Q: A cysteine sits among the strands of a site on an Hsp20/alpha crystallin family protein from a Planctomycetales bacterium. How does a nanobody meet that surface?

Target: MAERHSFFVPTRHPCAPDWQPPVDVYRCPRGWLVKVDLAGVRRDEIRVSCRQRQLVITGERRDCRVIDGQQAYSMEICYSQFERRIELPVEIEQLDIQVDYRDGMLLISLSQEGSS

Starting nanobody: QVQLVESGGGLVQAGGSLRLSCAVSGRSIRNRTVGWFRQAPGKEREFVATIRGSSSDTLYADSVKGRFTISRDTAKNMVFLQMNSLKIEDTALYYCAVSLINWLGGSYGPSDYNYWGQGTQVTVSS

Modelled complex:
């Protein structure tokens, strides 16, 4: 049961202590769209905040499977705490920010509030 | 210059009711997460209630569920906390707070909020 582990045993978790989720940033006619890949992260584990020109996405991706006798064979997925800082070329605090989370993808739309 | 001014606190008998108000100036609360916190003497500031962004989802601390109701009026840029069936342990300084962004989850800690009021005292007597 545990023997074959001697040939392909990884030595450590690949992204300790923190990992950074992948991000796409789009310029749109009415503002910006930021997409963050958070597959496997629960909606209630995601925190989005901003200050000045910076979006900060933090949270935790929990490893959902812990069973007796489990031994690492090959590991590439990052777990535990994540943090991603995204700087836009505009002041964010004045923008209308809409946040949605679908199918493991975080969507952040940033647009100008009215003319004033 | 975002400013938050709480009002409506005071002395009330146990079992009574109070309605707290928070006037926000300098920034619209539309599409923003707003909340109430409280701090009793010698204790840490604790979460009471929040309304998240444009979804209007509400969350309450277990100790106030069913007794307190958070609401807002985006046209007047105001946040409210209706407190019913007040208990002595509800005695505290109550703070209004605003976050810059819609939250998806985890809006329970003071560090999750960017702007704070000065607080309004609520004192519940037996």
């Amino acid at each position: 049961m545990a023997e074959r582990h001697s040939f392909f045993v990884p030595t450590r978790h690949p992204c300790a202590p923190d990992w950074q989720p992948p991000v796409d940033v789009y310029r749109c006619p009415r503002g910006w769209l930021v997409k963050v890949d958070l597959a496997g992260v629960r909606r209630d584990e995601i925190r989005v905040s901003c200050r000045q020109r910076q979006l900060v996405i933090t949270g935790e991706r929990r490893d959902c499977r812990v069973i007796d006798g489990q031994q690492a064979y090959s590991m590439e997925i990052c777990y535990s705490q994540f943090e991603r800082r995204i700087e836009l070329p505009v002041e964010i605090e004045q923008l209308d920010i809409q946040v949605d989370y679908r199918d493991g993808m975080l969507l952040i739309s940033l647009s100008q509030e009215g003319s004033s | 210059q975002v400013q938050l001014v709480e009002s409506g606190g005071g002395l009330v008998q146990a079992g009574g009711s109070l309605r707290l108000s928070c006037a926000v100036s300098g920034r619209s609360i539309r599409n923003r997460t707003v909340g109430w916190f409280r701090q009793a003497p010698g204790k840490e500031r604790e979460f009471v209630a929040t309304i998240r962004g444009s979804s209007s989802d509400t969350l309450y601390a277990d100790s106030v569920k069913g007794r307190f109701t958070i609401s807002r009026d985006t046209a007047k840029n105001m946040v409210f906390l209706q407190m019913n069936s007040l208990k002595i342990e509800d005695t505290a300084l109550y703070y209004c707070a605003v976050s810059l962004i819609n939250w998806l989850g985890g809006s329970y800690g003071p560090s999750d909020y960017n702007y704070w009021g000065q607080g309004t005292q609520v004192t519940v007597s037996s």

A: Every structure here is computed, and every verdict on binding is a prediction from a modelled interface, not a measurement. Numbering runs sequentially along each chain.

In the binder's CDR3 loop, Leu100 and Ile101 lie around target Cys50, while Asn102 hydrogen-bonds to the backbone of target Ile97. Binder Trp103 touches target Ile46, and binder Ser111 and Asp112 engage target Arg47. From CDR1, Arg27 and Asn31 reach target Glu93 and Asp96.

Q: With that as the parent sequence, what does I101D do?

A: It is predicted to be neutral, so the parent sequence stays. Isoleucine rests against target Val48, Ser49, Cys50 and Ile97. Aspartate instead hydrogen-bonds to target Ser49 and forms a salt bridge with Arg51, which may offset the lost nonpolar contact.

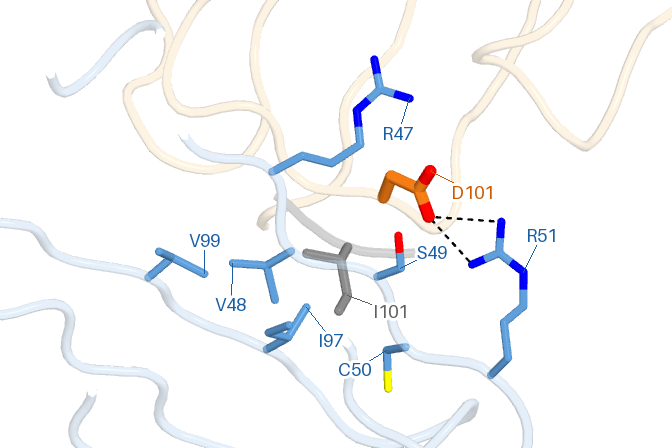
I101D, with the old side chain gray, the new one orange, and target residues including Ser49 and Arg51 blue. Here and below, any dashes link polar atoms that lie close in one sampled model; some don't hold up in repeat predictions, and the text doesn't count them.

Q: And the longer acid, I101E?

A: Predicted affinity is lower. No reliable pose emerges, so contacts cannot explain why glutamate replaces isoleucine less well than aspartate does.

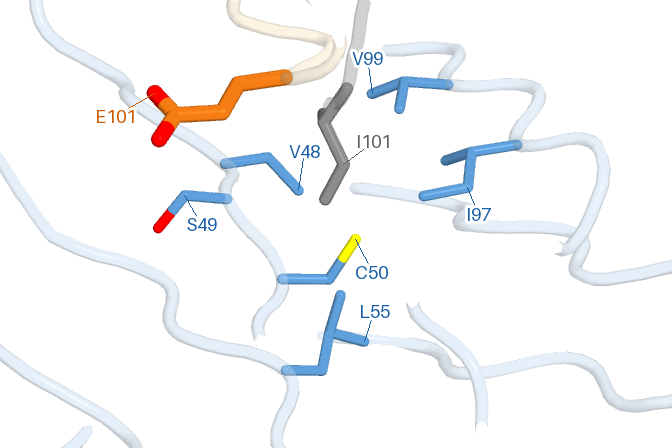
I101E beside target Val48, Cys50 and Ile97.

Q: What about W103E with N114P?

A: The pair underperforms in silico. In the parent sequence, Trp103 contacts target Ile46, and Asn114 only grazes target Cys50 and Arg51. The variant cannot be placed with confidence, and this step does not separate the two changes.

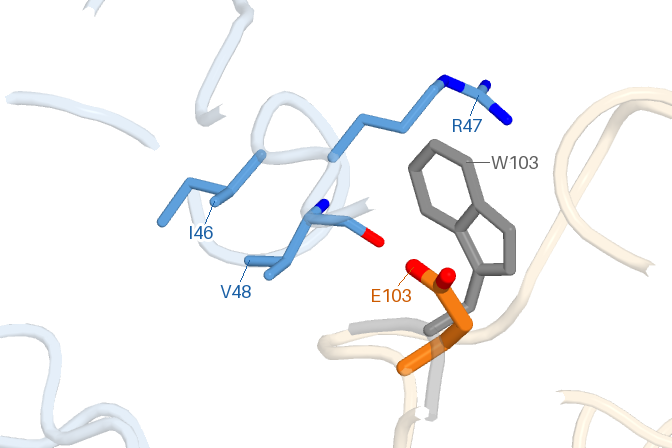
W103E near target Ile46, Arg47 and Val48.

Q: How does W103E fare alone?

A: It is predicted to be tolerated, with no gain, and is not kept. Glutamate gives up the contact with target Ile46, while binder Arg27 picks up target Gln94 and a salt bridge to Glu113. The previous loss therefore probably comes from the proline or the combination.

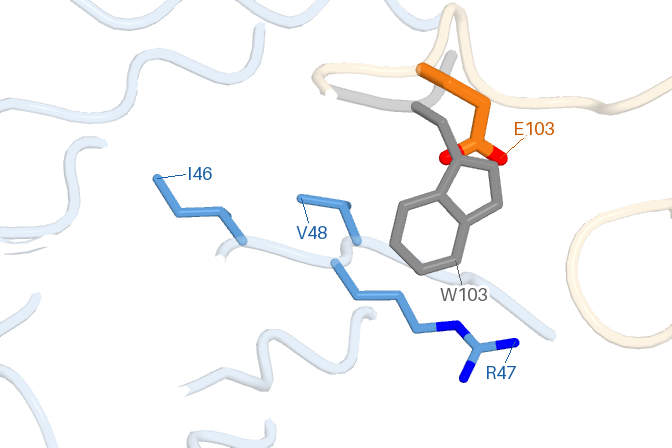
W103E with target Ile46, Arg47 and Val48.

Q: What comes of I101N plus S111K?

A: The modelled interaction gets weaker. Asparagine removes a nonpolar side chain from beside target Val48 and Ile97, and lysine adds positive charge where the binder's backbone bonds to target Arg47. Either might hurt, but the pose is too uncertain to tell.

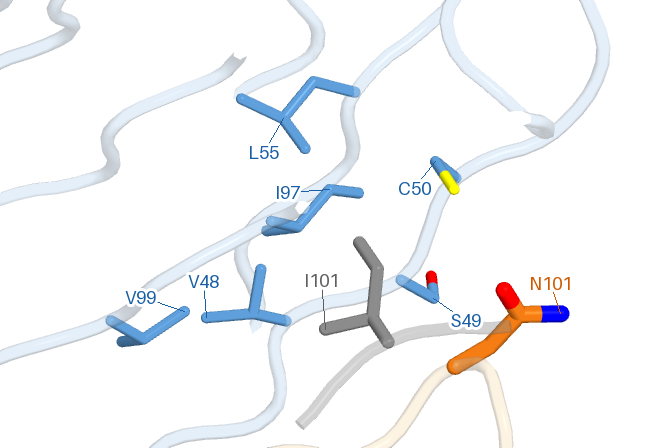
I101N beside target Val48, Cys50 and Ile97.

Q: And G105D?

A: Predicted affinity is far higher, and this becomes the parent sequence. Glycine only brushes target Arg43, Asp44 and Ile46, whereas aspartate forms a salt bridge with Arg43, on a helix. The pose shifts: binder Ile101 reaches target Val99, and binder Asn102 pairs backbone to backbone with target Ile97 and Val99. Binder Asp112 leaves target Arg47 for Arg43. The new charge pair plausibly anchors the loop where it can lie along the target strand.

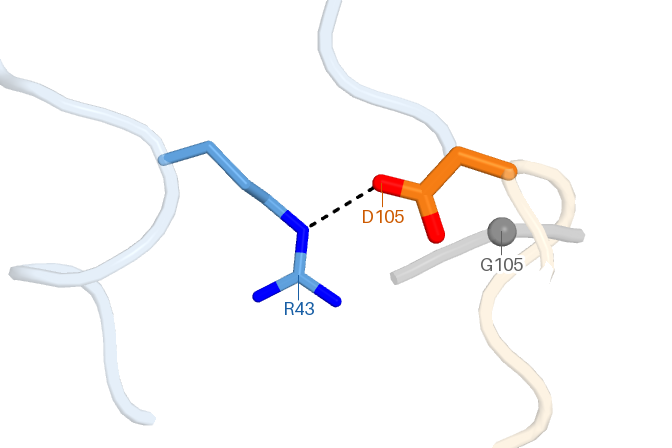
G105D and target Arg43, with the old binder laid onto the new pose.

Q: What happens with N102Q and D112G?

A: Together they are predicted to be severely damaging. Glutamine keeps the backbone pairing but loses asparagine's hydrogen bond to target Asp96 and its contact with Gln98. Glycine removes a salt bridge to target Arg43. Both losses could matter, and their shares are unknown.

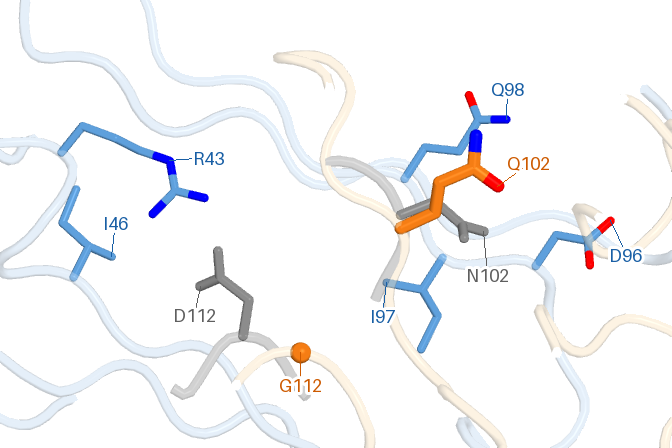
N102Q and D112G with target Arg43, Asp96, Ile97 and Gln98.

Q: How about N114F?

A: It underperforms in silico. Asparagine lies at the fringe of target Val48 and Ser49, and phenylalanine finds no lasting partner. The contacts offer no clear reason for the drop.

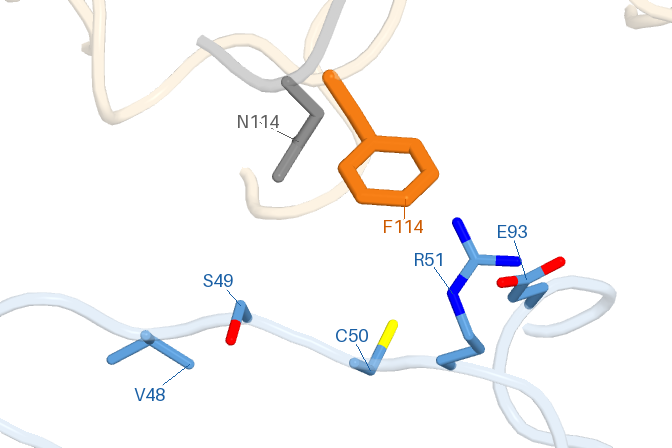
N114F near target Val48, Ser49 and Cys50.

Q: What do R32Y and D105G do together?

A: The modelled interaction gets much weaker, and no dependable pose remains. In the parent sequence, Arg32 forms a salt bridge with target Glu113, as Asp105 does with target Arg43. Both replacements are uncharged. Undoing G105D probably contributes, though the tyrosine may too.

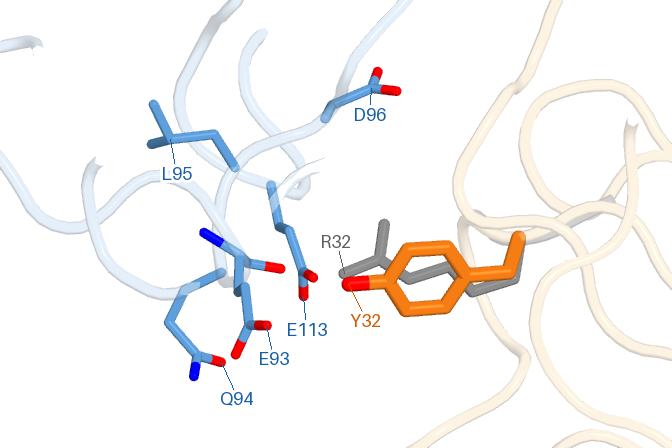
R32Y near target Glu93 and Glu113, with the variant laid onto the earlier design's pose.

Q: And S111R?

A: Predicted affinity is about the same, so serine stays. It hydrogen-bonds to target Arg47. Arginine gains a salt bridge to target Glu45 but brings its positive charge close to Arg47, so attraction and repulsion may cancel.

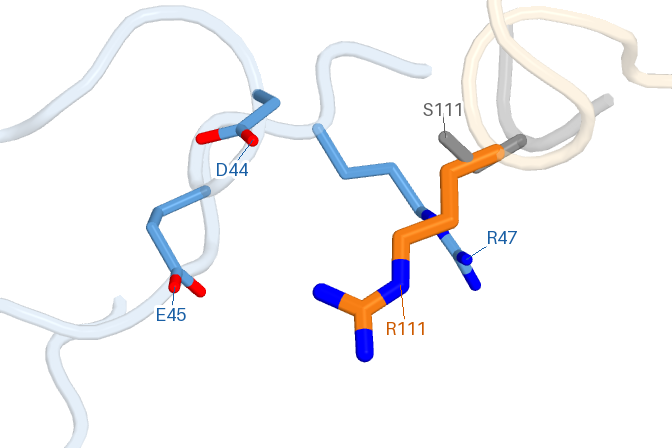
S111R among target Asp44, Glu45 and Arg47.

Q: What about L104V with G109L?

A: This step is predicted to be beneficial, and both changes enter the parent sequence. Valine keeps leucine's backbone bond to target Val99 and its contact with Asp100, but lets go of Gln98. Binder Leu109 settles against target Arg43 and Asp44, where glycine offers no steady contact. Elsewhere, binder Arg27 gains a salt bridge to target Glu93, and binder Ser111 loses its hydrogen bond to target Arg47. Covering the helix may help, though neither change is isolated.

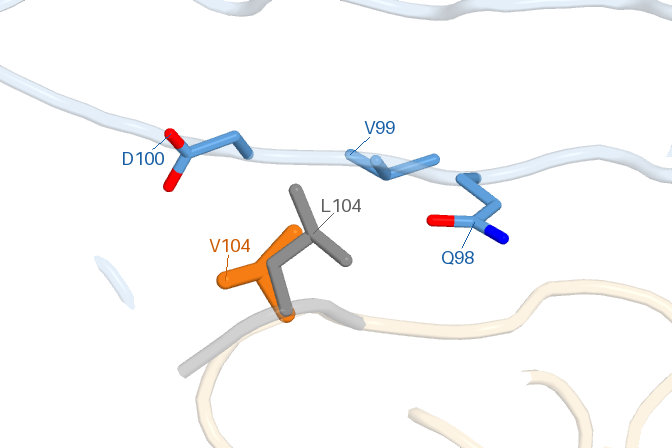
L104V alongside target Gln98, Val99 and Asp100.

Q: How do R32F and L109R fare?

A: They are predicted to be strongly deleterious. Phenylalanine cannot make arginine's hydrogen bond to the backbone of target Glu93. Binder Arg109 trades leucine's packing for a bond to the backbone of target Asp44, and sits near the like charge of target Arg47. The pose shifts, and binder Asn102 loses its bonds to target Asp96, Ile97 and Val99. Either change could be responsible.

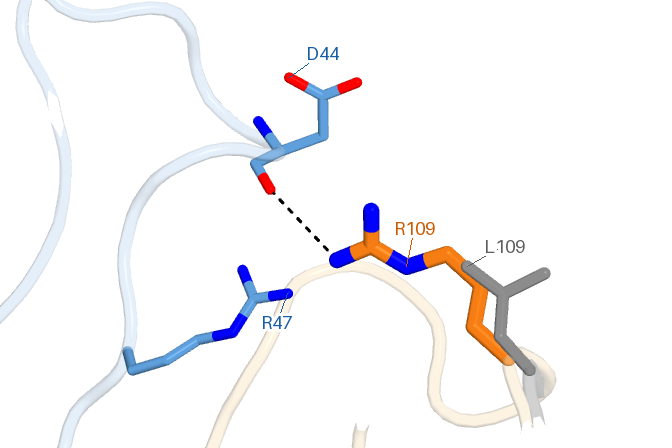
L109R with target Asp44 and Arg47, the old binder laid onto the new pose.

Q: And R32Y by itself?

A: Predicted affinity is far lower. Arginine bonds to the backbone of target Glu93; tyrosine also hydrogen-bonds to that residue, but the binder sits differently. Arginine's charge and reach may help orient it against this acidic patch.

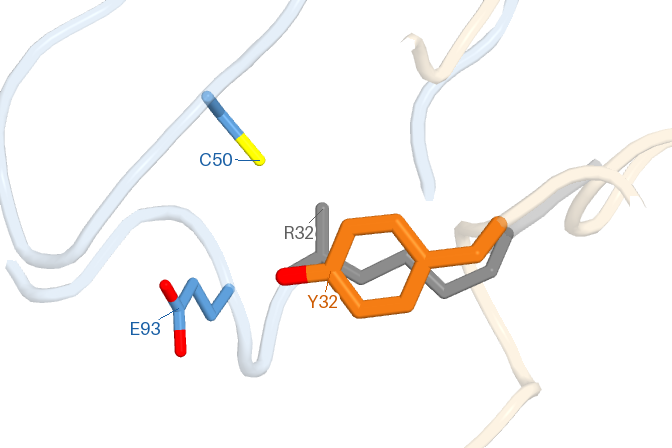
R32Y with target Cys50 and Glu93, the old binder laid onto the new pose.

Q: What does D112Q do?

A: It underperforms in silico by a wide margin. The salt bridge to target Arg43 gives way to a hydrogen bond with the backbone of target Val48. As the pose moves, CDR1 gains contacts, but binder Ile101 loses target Val99 and binder Asn102 loses its bond to target Asp96. The negative charge seems to hold the loop in position, which also fits the step containing D112G.

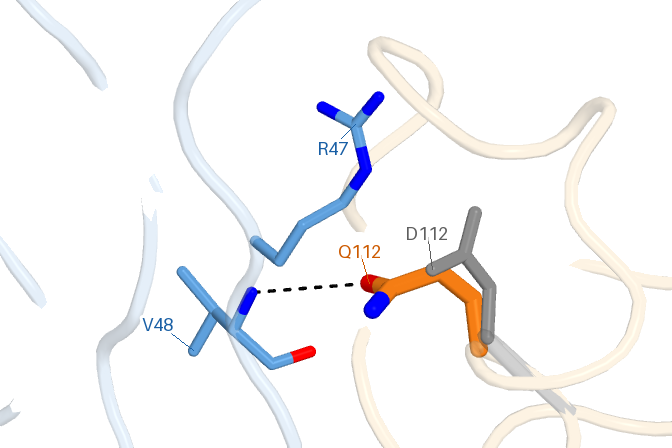
D112Q with target Arg47 and Val48, the old binder laid onto the new pose.

Q: How about I101V?

A: The change is predicted to be advantageous and joins the parent sequence. Valine, one carbon smaller, touches target Val48, Ile97 and Val99 just as isoleucine does, while binder Asn102 loses contact with target Gln98. Valine may fit more comfortably, but the contacts alone do not explain the gain.

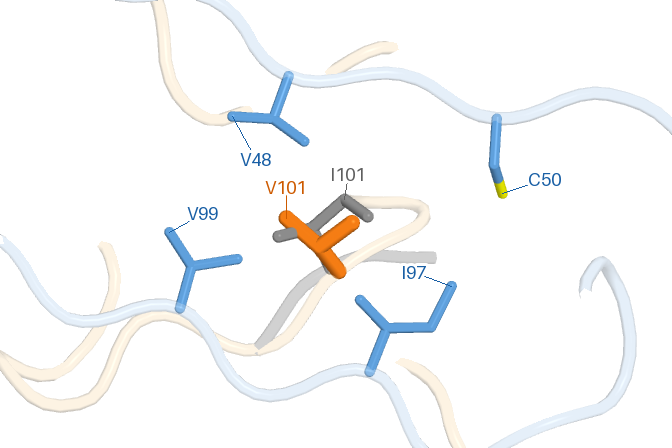
I101V among target Val48, Cys50, Ile97 and Val99.

Q: What follows from T33I with L109G?

A: The modelled interaction gets weaker. Neither threonine nor isoleucine at binder position 33 steadily touches the target, while glycine gives up leucine's packing against target Arg43 and Asp44. That loss is the likelier cause, despite a new bond from the backbone of binder Gly106 to target Arg43, though an indirect effect of T33I remains possible.

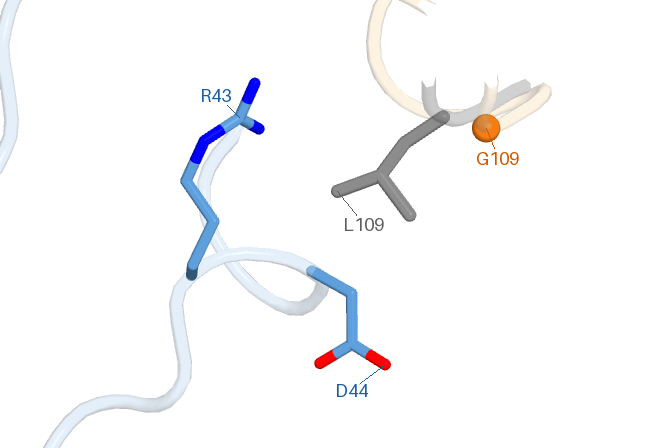
L109G beside target Arg43 and Asp44.

Q: And R52S with L100F?

A: Predicted affinity is much lower. In the parent sequence, Arg52 of CDR2 hydrogen-bonds to target Gln98, and Leu100 leans on target Cys50. Serine may be too short or phenylalanine too bulky, but without a trustworthy pose both ideas are conjecture.

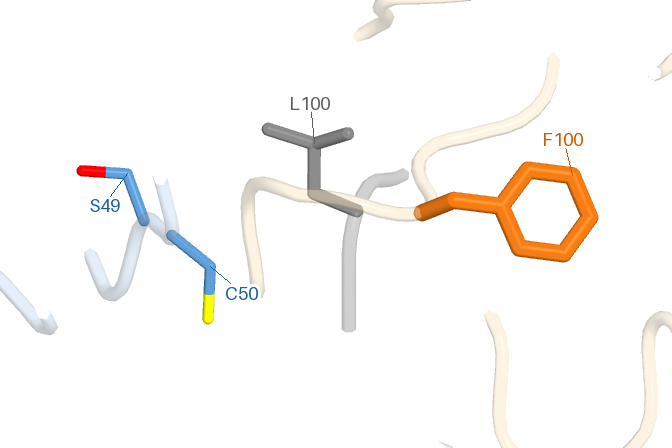
L100F next to target Ser49 and Cys50.

Q: Which design comes out best overall?

A: The one carrying I101V, L104V, G105D and G109L. It far outperforms the starting nanobody in silico, and its interface is predicted with confidence.

Its sequence: QVQLVESGGGLVQAGGSLRLSCAVSGRSIRNRTVGWFRQAPGKEREFVATIRGSSSDTLYADSVKGRFTISRDTAKNMVFLQMNSLKIEDTALYYCAVSLVNWVDGSYLPSDYNYWGQGTQVTVSS

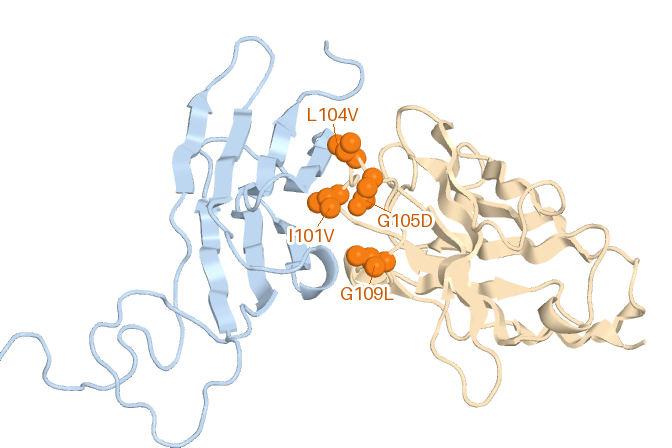
The whole final complex, with the target pale blue, the binder pale orange, and side chains that differ from the start as orange spheres.

Q: So what does this target want from a binder?

A: The predictions favor a CDR3 that holds the target's helix and runs along its strand. At the helix, they favor acidic binder residues, Asp105 and Asp112, around target Arg43, each supported by a single change with a large effect. Nonpolar packing from binder Leu109 appears to help there too.

Along the strand, they favor a compact binder Val101 against target Val48, Ile97 and Val99, with backbone pairing from binder Asn102 and Val104. Binder Trp103 ends up against target residues including Ile46, Val99 and Leu106, though its replacement is tolerated in the starting design. In CDR1, they favor Arg32 near target Glu93.

They argue against removing the charge of either acid, placing aromatic rings at binder positions 32 or 114, and putting glutamate at binder position 101. Keeping the binder's Arg52, Leu100, Asn102 and Leu109 also looks prudent, although that evidence comes only from paired changes.